Client: What surface of the target does this binder cover?

Consultant: A mostly helical face of a Staphylococcus TetR/AcrR family transcriptional regulator C-terminal domain-containing protein, where aromatic and aliphatic side chains lie among several lysines. The structures and binding effects discussed here may be plausible, but all are computed rather than measured.

Client: Here is the target sequence: MQQGVKIWFAFFEENKAFFTKLFSIQYSDKYKKNLRTFMEKEFEKKIPYEEGLNQKLDDYVYLTFISNGMLRLIDLYLSADSPYQETLISEVSKLMQIITDPNIGSEQ

And the starting minibinder, 72 residues long: GLKELIAEMDAAFGTLNEREIDEWMLEANLEQKKSSEDIIASVPKDAEAYKYSKQMLKMIEFMIEQIEKDLQ

This is the structural model for those sequences.
């Protein structure tokens, strides 16, 4: 889990100056909307194979929450200094592990 | 590459209309695509860089597709 989150943020880190500048201008709303849509499609592919919260929630609600949450966490990552960026990777990894934990949804 | 694109970005977004910005962004994404493809071609399939670049290429190609639709 932490390795997958680190790979995801590594793309934005490798291009940090570009994305930091891009997200500061008005055109960024279009880019962020397309990025959110891309993430929704990628998370949607995982719904049939995952247990946990997605079995207790409407698909639309789940995809809306997770894609917008990840978009805002990318923003936070880009605005953070290096020490907090390492903390953020760790904390987002914990969050994703909790959200996808099949035991959270198995309280019967 | 991306360093040159960043240097041009303030000028581009200060003087270009929305279609021209879309065309500039398409060029930026095409350069990112080439960079990812070059990594994919140069490293073993089980390397971290190969797997990373394959995943990122999917995102880049999606962005290109959306920009091309806006330009039509």
């Amino acid at each position: 889990m932490q390795q997958g989150v680190k790979i995801w943020f590594a793309f934005f880190e490798e291009n940090k100056a570009f994305f930091t500048k891009l997200f500061s201008i008005q055109y960024s709303d279009k880019y962020k909307k397309n990025l959110r849509t891309f993430m929704e499609k990628e998370f949607e592919k995982k719904i049939p194979y995952e247990e946990g919260l997605n079995q207790k929630l409407d698909d639309y609600v789940y995809l809306t929450f997770i894609s917008n949450g990840m978009l805002r966490l990318i923003d936070l990552y880009l605005s953070a200094d290096s020490p907090y960026q390492e903390t953020l990777i760790s904390e987002v990894s914990k969050l994703m592990q909790i959200i996808t934990d099949p035991n959270i949804g198995s309280e019967q | 590459g991306l360093k040159e694109l960043i240097a041009e970005m303030d000028a581009a977004f200060g003087t270009l209309n929305e279609r021209e910005i879309d065309e500039w962004m398409l060029e930026a994404n095409l350069e990112q695509k080439k960079s990812s493809e070059d990594i994919i071609a140069s490293v073993p399939k089980d390397a971290e860089a190969y797997k990373y670049s394959k995943q990122m290429l999917k995102m880049i190609e999606f962005m290109i597709e959306q920009i091309e639709k806006d330009l039509q």

Each round mutates the best binder so far, the parent. Is the first variant, I6L with D22W and F62W, predicted to improve on it?

Consultant: No, it is predicted to be a large step backward. In the parent, I6 rests on target A17 and F18, D22 bonds with target Y27 and K30, and F62 lies against target N34, T37, F38 and K41. The variant cannot be placed reliably, so its contacts are unknown and no single mutation takes the blame.

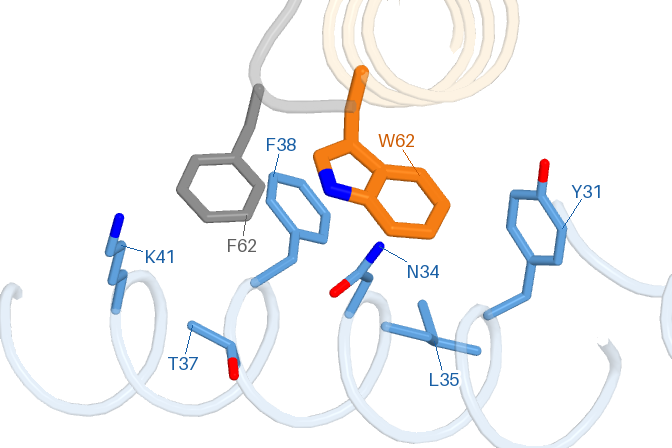
Binder mutation F62W near target N34, T37, F38 and K41, with the old side chain gray, the new one orange and target residues blue. Throughout, dashed lines are the polar contacts of just the one model drawn; the text counts only contacts that most of the models share.

Client: True or false: D10G, D22S and Q32D together would cost some binding.

Consultant: True, the predicted loss is large, and no trustworthy pose emerges. The parent's D10 and D22 form salt bridges with target K21 and K30, while its Q32 only grazes target N15 and F18. Glycine and serine cannot replace those charges, and glycine may also loosen the first helix.

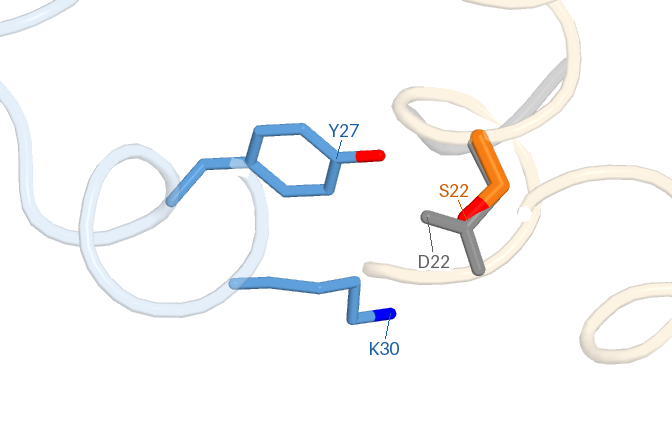
D22S beside target Y27 and K30, with the variant laid onto the parent's pose.

Client: Does K58M with F62Q represent an improvement in binding?

Consultant: No, a severe predicted regression. Both original side chains, on the third helix, touch target F38, and binder K58 also pairs with target E42. The new arrangement is uncertain, but giving up an aromatic ring and a salt bridge together could undermine this patch.

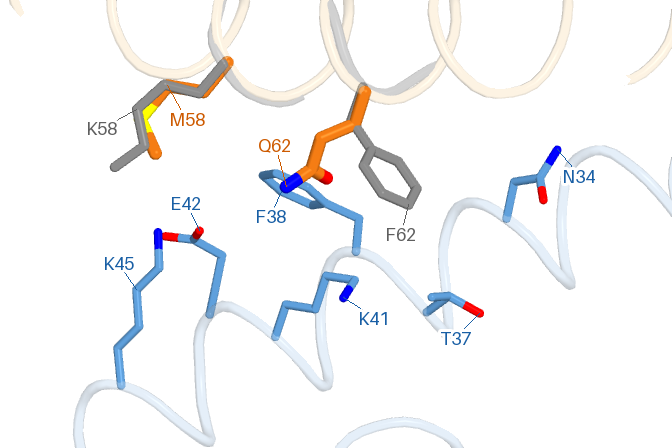
F62Q and K58M laid onto the parent's pose, near target F38, K41, E42 and K45.

Client: Would ordering E18W, M56R and D70I give me a better binder than I have now?

Consultant: No, a far worse one is expected, with no dependable placement. Binder E18 and D70 both pair with target K30, and neither replacement is charged. M56R also puts a charge where methionine meets target W8 and F11, which may be costly to bury.

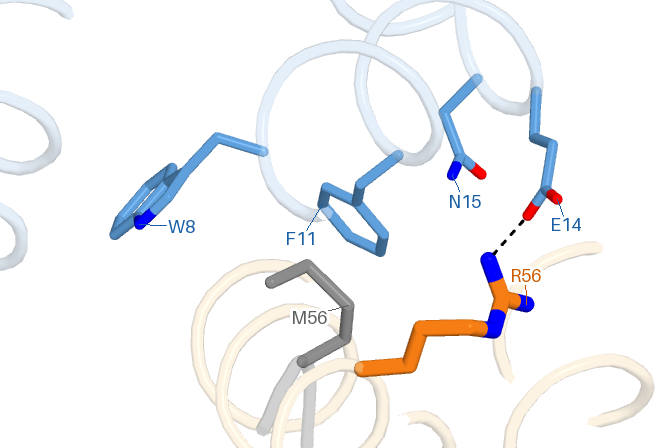
M56R with target W8, F11, E14 and N15.

Client: Do M9V, D10W and D22F leave affinity intact?

Consultant: No, predicted affinity drops sharply. The parent meets target K21 with M9 and D10, and target K30 with D22. The variant has no convincing pose to inspect, though it plausibly suffers from trading the acids facing those lysines for bulky, uncharged rings.

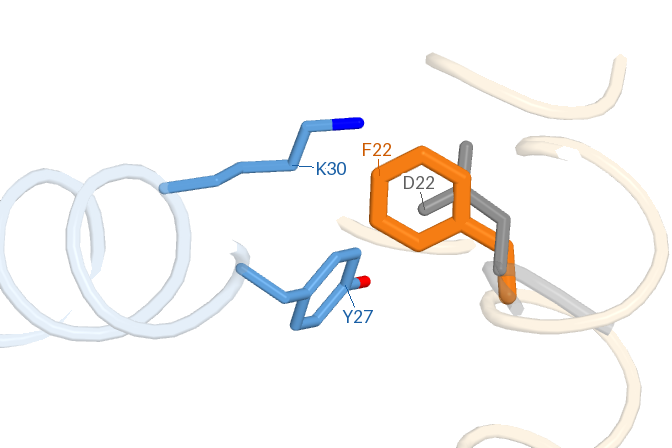
D22F laid onto the parent's pose, beside target Y27 and K30.

Client: Does F13E leave binding unchanged?

Consultant: No, predicted binding goes up greatly, and this becomes the parent. Phenylalanine in this binder loop simply leans on target I25. Glutamate keeps that contact, adds a salt bridge to target K21 and hydrogen-bonds to the backbone of target Q26, so it probably suits this partly polar edge better. Other contacts shift too: binder I21 gains target I25 and Y31, while binder D22 loses its bond to target Y27.

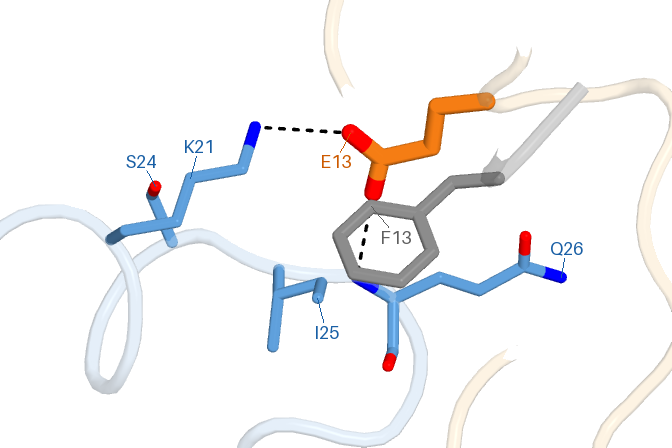
F13E near target K21, I25 and Q26, with the old binder laid onto the new pose.

Client: Is K58W predicted to improve on this parent?

Consultant: No, the prediction is a step backward. Tryptophan still touches target F38, but the salt bridge to target E42 becomes a hydrogen bond. Losing that charge pair may matter, as may the loss of binder E13's backbone bond and binder I21's newly gained contacts.

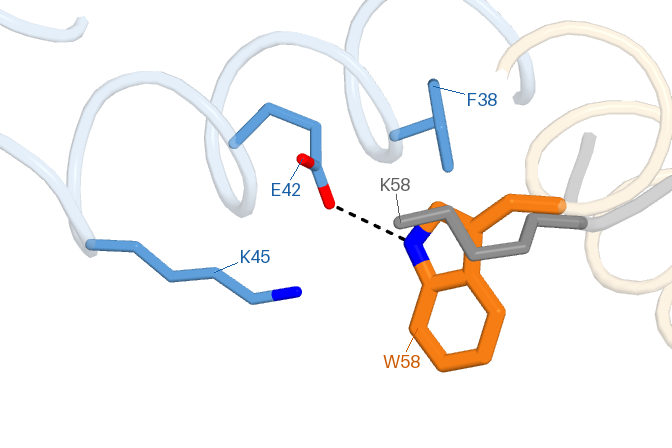
K58W with target F38, E42 and K45.

Client: True or false: D10P, E13K and L16Y would cost some binding.

Consultant: True, binding is predicted to fall. Both binder acids pair with target K21, whereas neither replacement holds a steady contact, and the pose shifts. Lysine may be repelled there, and proline may distort the first helix. Binder position 16 stays peripheral, with leucine brushing target Q26 and tyrosine also brushing target Y27.

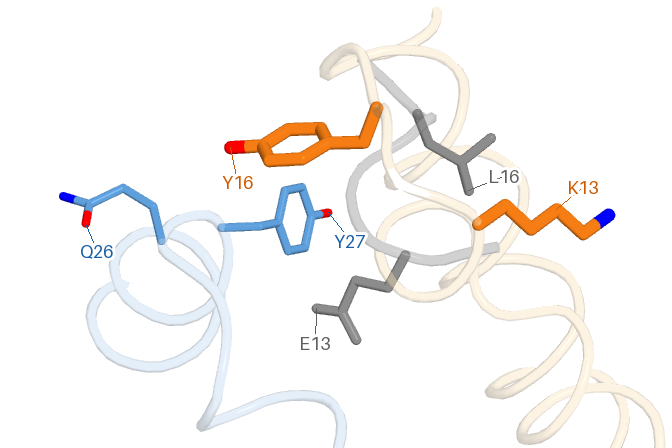
E13K and L16Y near target Q26 and Y27, with the old binder laid onto the new pose.

Client: Does L2V with M25D represent an improvement?

Consultant: No, a large computed regression. Binder M25, on the second helix, sits against target I25 and Y31, while aspartate keeps only Y31. Binder L2 covers target A17 and F18, while valine scarcely reaches F18. A charge in a greasy patch and a shorter side chain could each contribute.

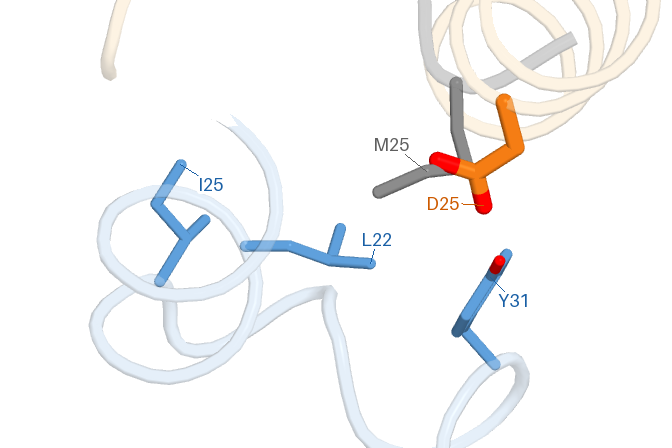
M25D with target L22, I25 and Y31.

Client: Would ordering D22A give me a better binder?

Consultant: No, it is modelled as a worse one. In this parent, D22 forms a salt bridge with target K30 and a hydrogen bond with target Y31, and alanine makes no lasting contact. With the position changed alone, this is more direct evidence that those polar links help.

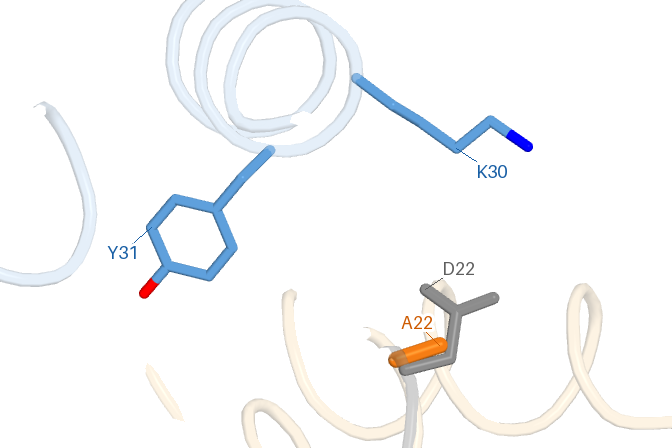
D22A with target K30 and Y31.

Client: Does M9W leave affinity intact?

Consultant: No, predicted affinity drops. Tryptophan touches target K21 and I25 just as methionine does, but binder W24 loses its hold on those same residues. The larger ring may displace a useful neighbor.

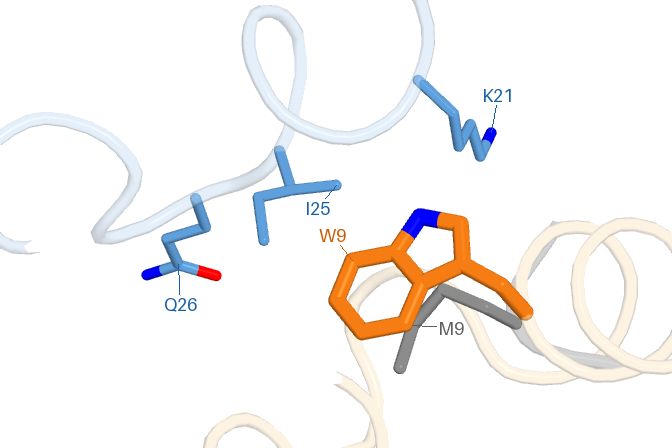
M9W with target K21, I25 and Q26.

Client: Do L2F, M9E and M63Y leave binding unchanged?

Consultant: No, computed binding goes down steeply. Binder positions 2 and 9 keep their partners, and the new E9 pairs with target K21, while binder E13 loses its salt bridge and backbone bond. Binder M63 touches target Y31 and N34; tyrosine adds target L22, L35 and backbone hydrogen bonds. Competition for K21 is possible, but the contacts do not readily explain so large a loss.

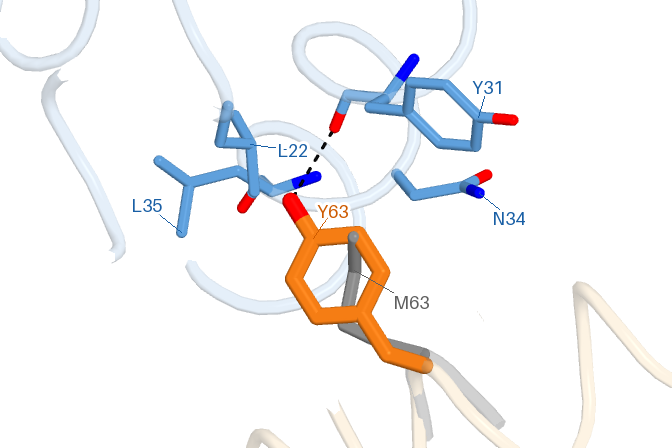
M63Y with target L22, Y31, N34 and L35.

Client: Is M56G with M63L predicted to improve on the parent?

Consultant: Yes, it is a predicted improvement, and both mutations carry forward. Binder M56 contacts target F11, N15, F18 and F19, whereas glycine hardly reaches F11. Leucine at binder position 63 keeps target N34 and exchanges target Y31 for L35. Meanwhile binder M25, A28 and Q32 gain target L22, F18 and N15, respectively. Less bulk may let the second helix settle closer, but neither mutation is tested alone.

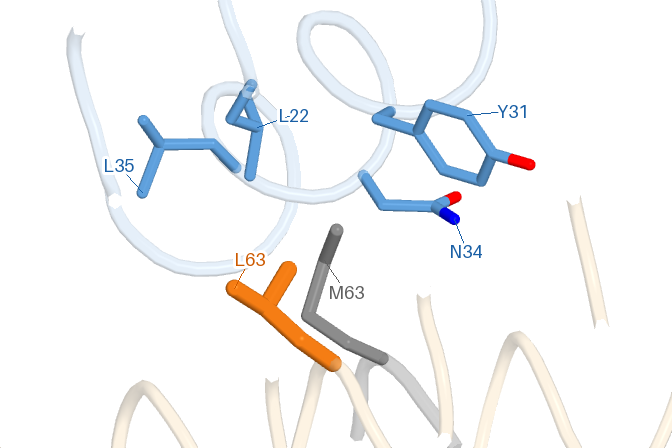
M63L with target L22, Y31, N34 and L35.

Client: True or false: Y52Q would cost some binding.

Consultant: False; predicted binding is about the same, and the parent stays. Tyrosine spans target I7, A10, F11 and E14, hydrogen-bonding to the last, while glutamine keeps only A10. Binder Q55 picks up target I7 and may compensate, or the ring may contribute less than its contacts suggest.

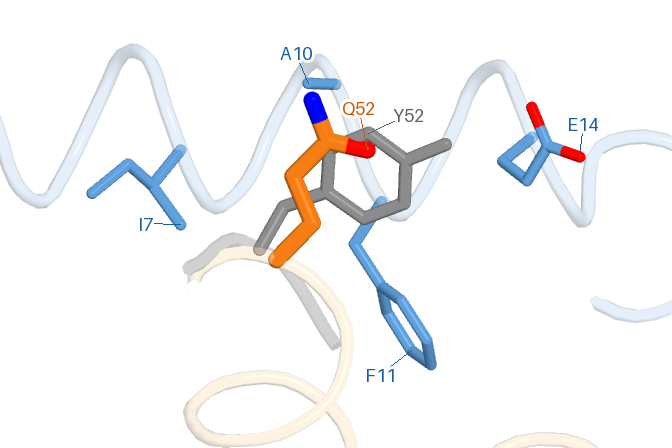
Y52Q with target I7, A10, F11 and E14.

Client: Does I21L with M59Y represent an improvement?

Consultant: No, a predicted regression. Binder M59 nestles among target W8, F11, F12, F19, L35 and F38, and tyrosine loses W8 and F12. I21L keeps target Q26 and Y27 but gives up target I25 and Y31. A flexible methionine and a beta-branched isoleucine may fit these sites better, though their effects cannot be separated.

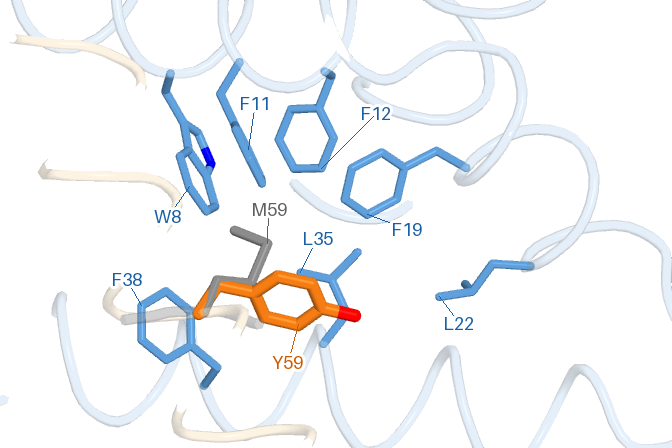
M59Y among target W8, F11, F12, F19, L35 and F38.

Client: Would ordering M9L, Q55N and Q66N give me a better binder?

Consultant: No, a roughly equivalent one is expected, so the parent is kept. Binder position 9 still meets target K21 and I25, position 66 still meets target N34, and position 55 remains marginal near target I7. These conservative changes seem to preserve the fit.

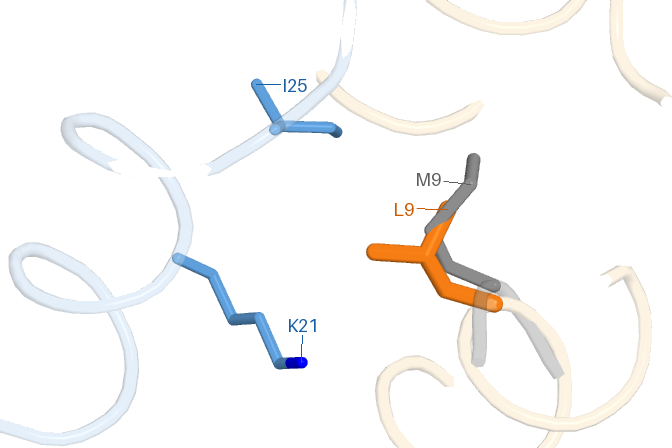
M9L with target K21 and I25.

Client: Do L16H, Q32V and D70Y leave affinity intact?

Consultant: Predicted affinity actually increases, and all three are kept. Q32V trades a hydrogen bond to target N15 for packing against it, and retains target F18. D70Y gives up the salt bridge with target K30, but lies against target K30 and Y31 and hydrogen-bonds to target N34. Binder position 16 still only skims target Q26. Added packing may explain the gain, though the credit cannot be divided.

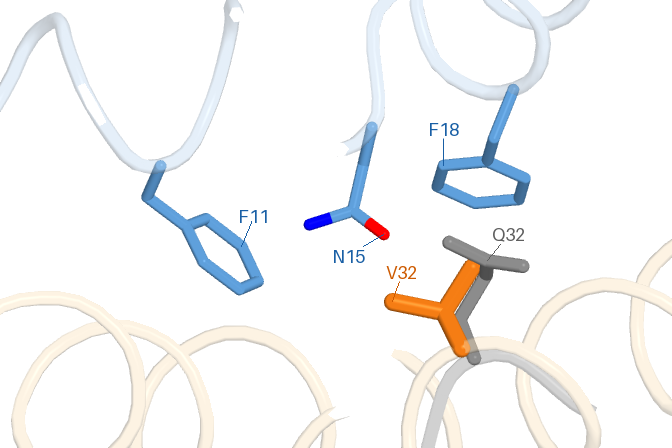
Q32V with target F11, N15 and F18.

Client: Which design comes out best overall?

Consultant: The one carrying F13E, L16H, Q32V, M56G, M63L and D70Y. It is predicted to bind far better than the start, with a confidently modelled interface.

Its sequence is: GLKELIAEMDAAEGTHNEREIDEWMLEANLEVKKSSEDIIASVPKDAEAYKYSKQGLKMIEFLIEQIEKYLQ

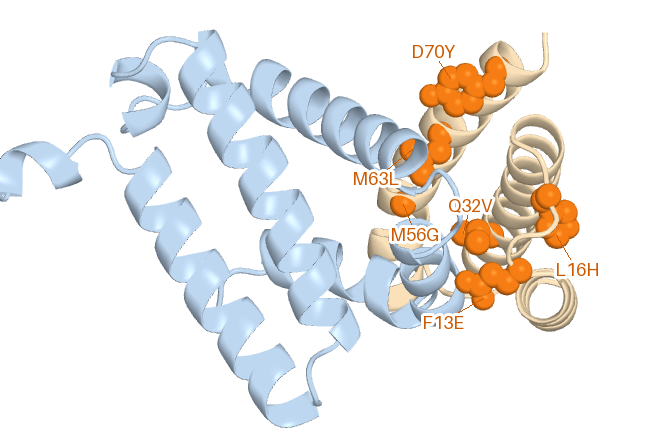
The whole final complex, with the target pale blue, the binder pale orange and side chains that differ from the start as orange spheres.

Client: What does this target want from a binder?

Consultant: The predictions favor a hydrophobic center with acids along its edge. In the center, they favor binder M59 in the target's aromatic cluster, binder F62 against target F38, and binder I21 and M25 around target I25 and Y31, though that evidence comes from combined mutations. At the edge, binder D10 faces target K21, and binder E18 and D22 face target K30. Single mutations support aspartate at binder position 22, lysine at 58 and especially glutamate at 13, although that glutamate's contacts are not evident in the final model.

They also favor G56 with L63, and V32 with Y70 and H16, as sets within the binder. Its position 9 accepts methionine or leucine, and 52, 55 and 66 tolerate the polar replacements tried. The predictions argue against removing the acids at 10, 13 or 22, putting charge at 25 or 56, and placing tryptophan at 9 or 58. Larger rings mostly appear in variants predicted to bind worse, with tyrosine at 70 the exception, so extra bulk needs a site that can accommodate it.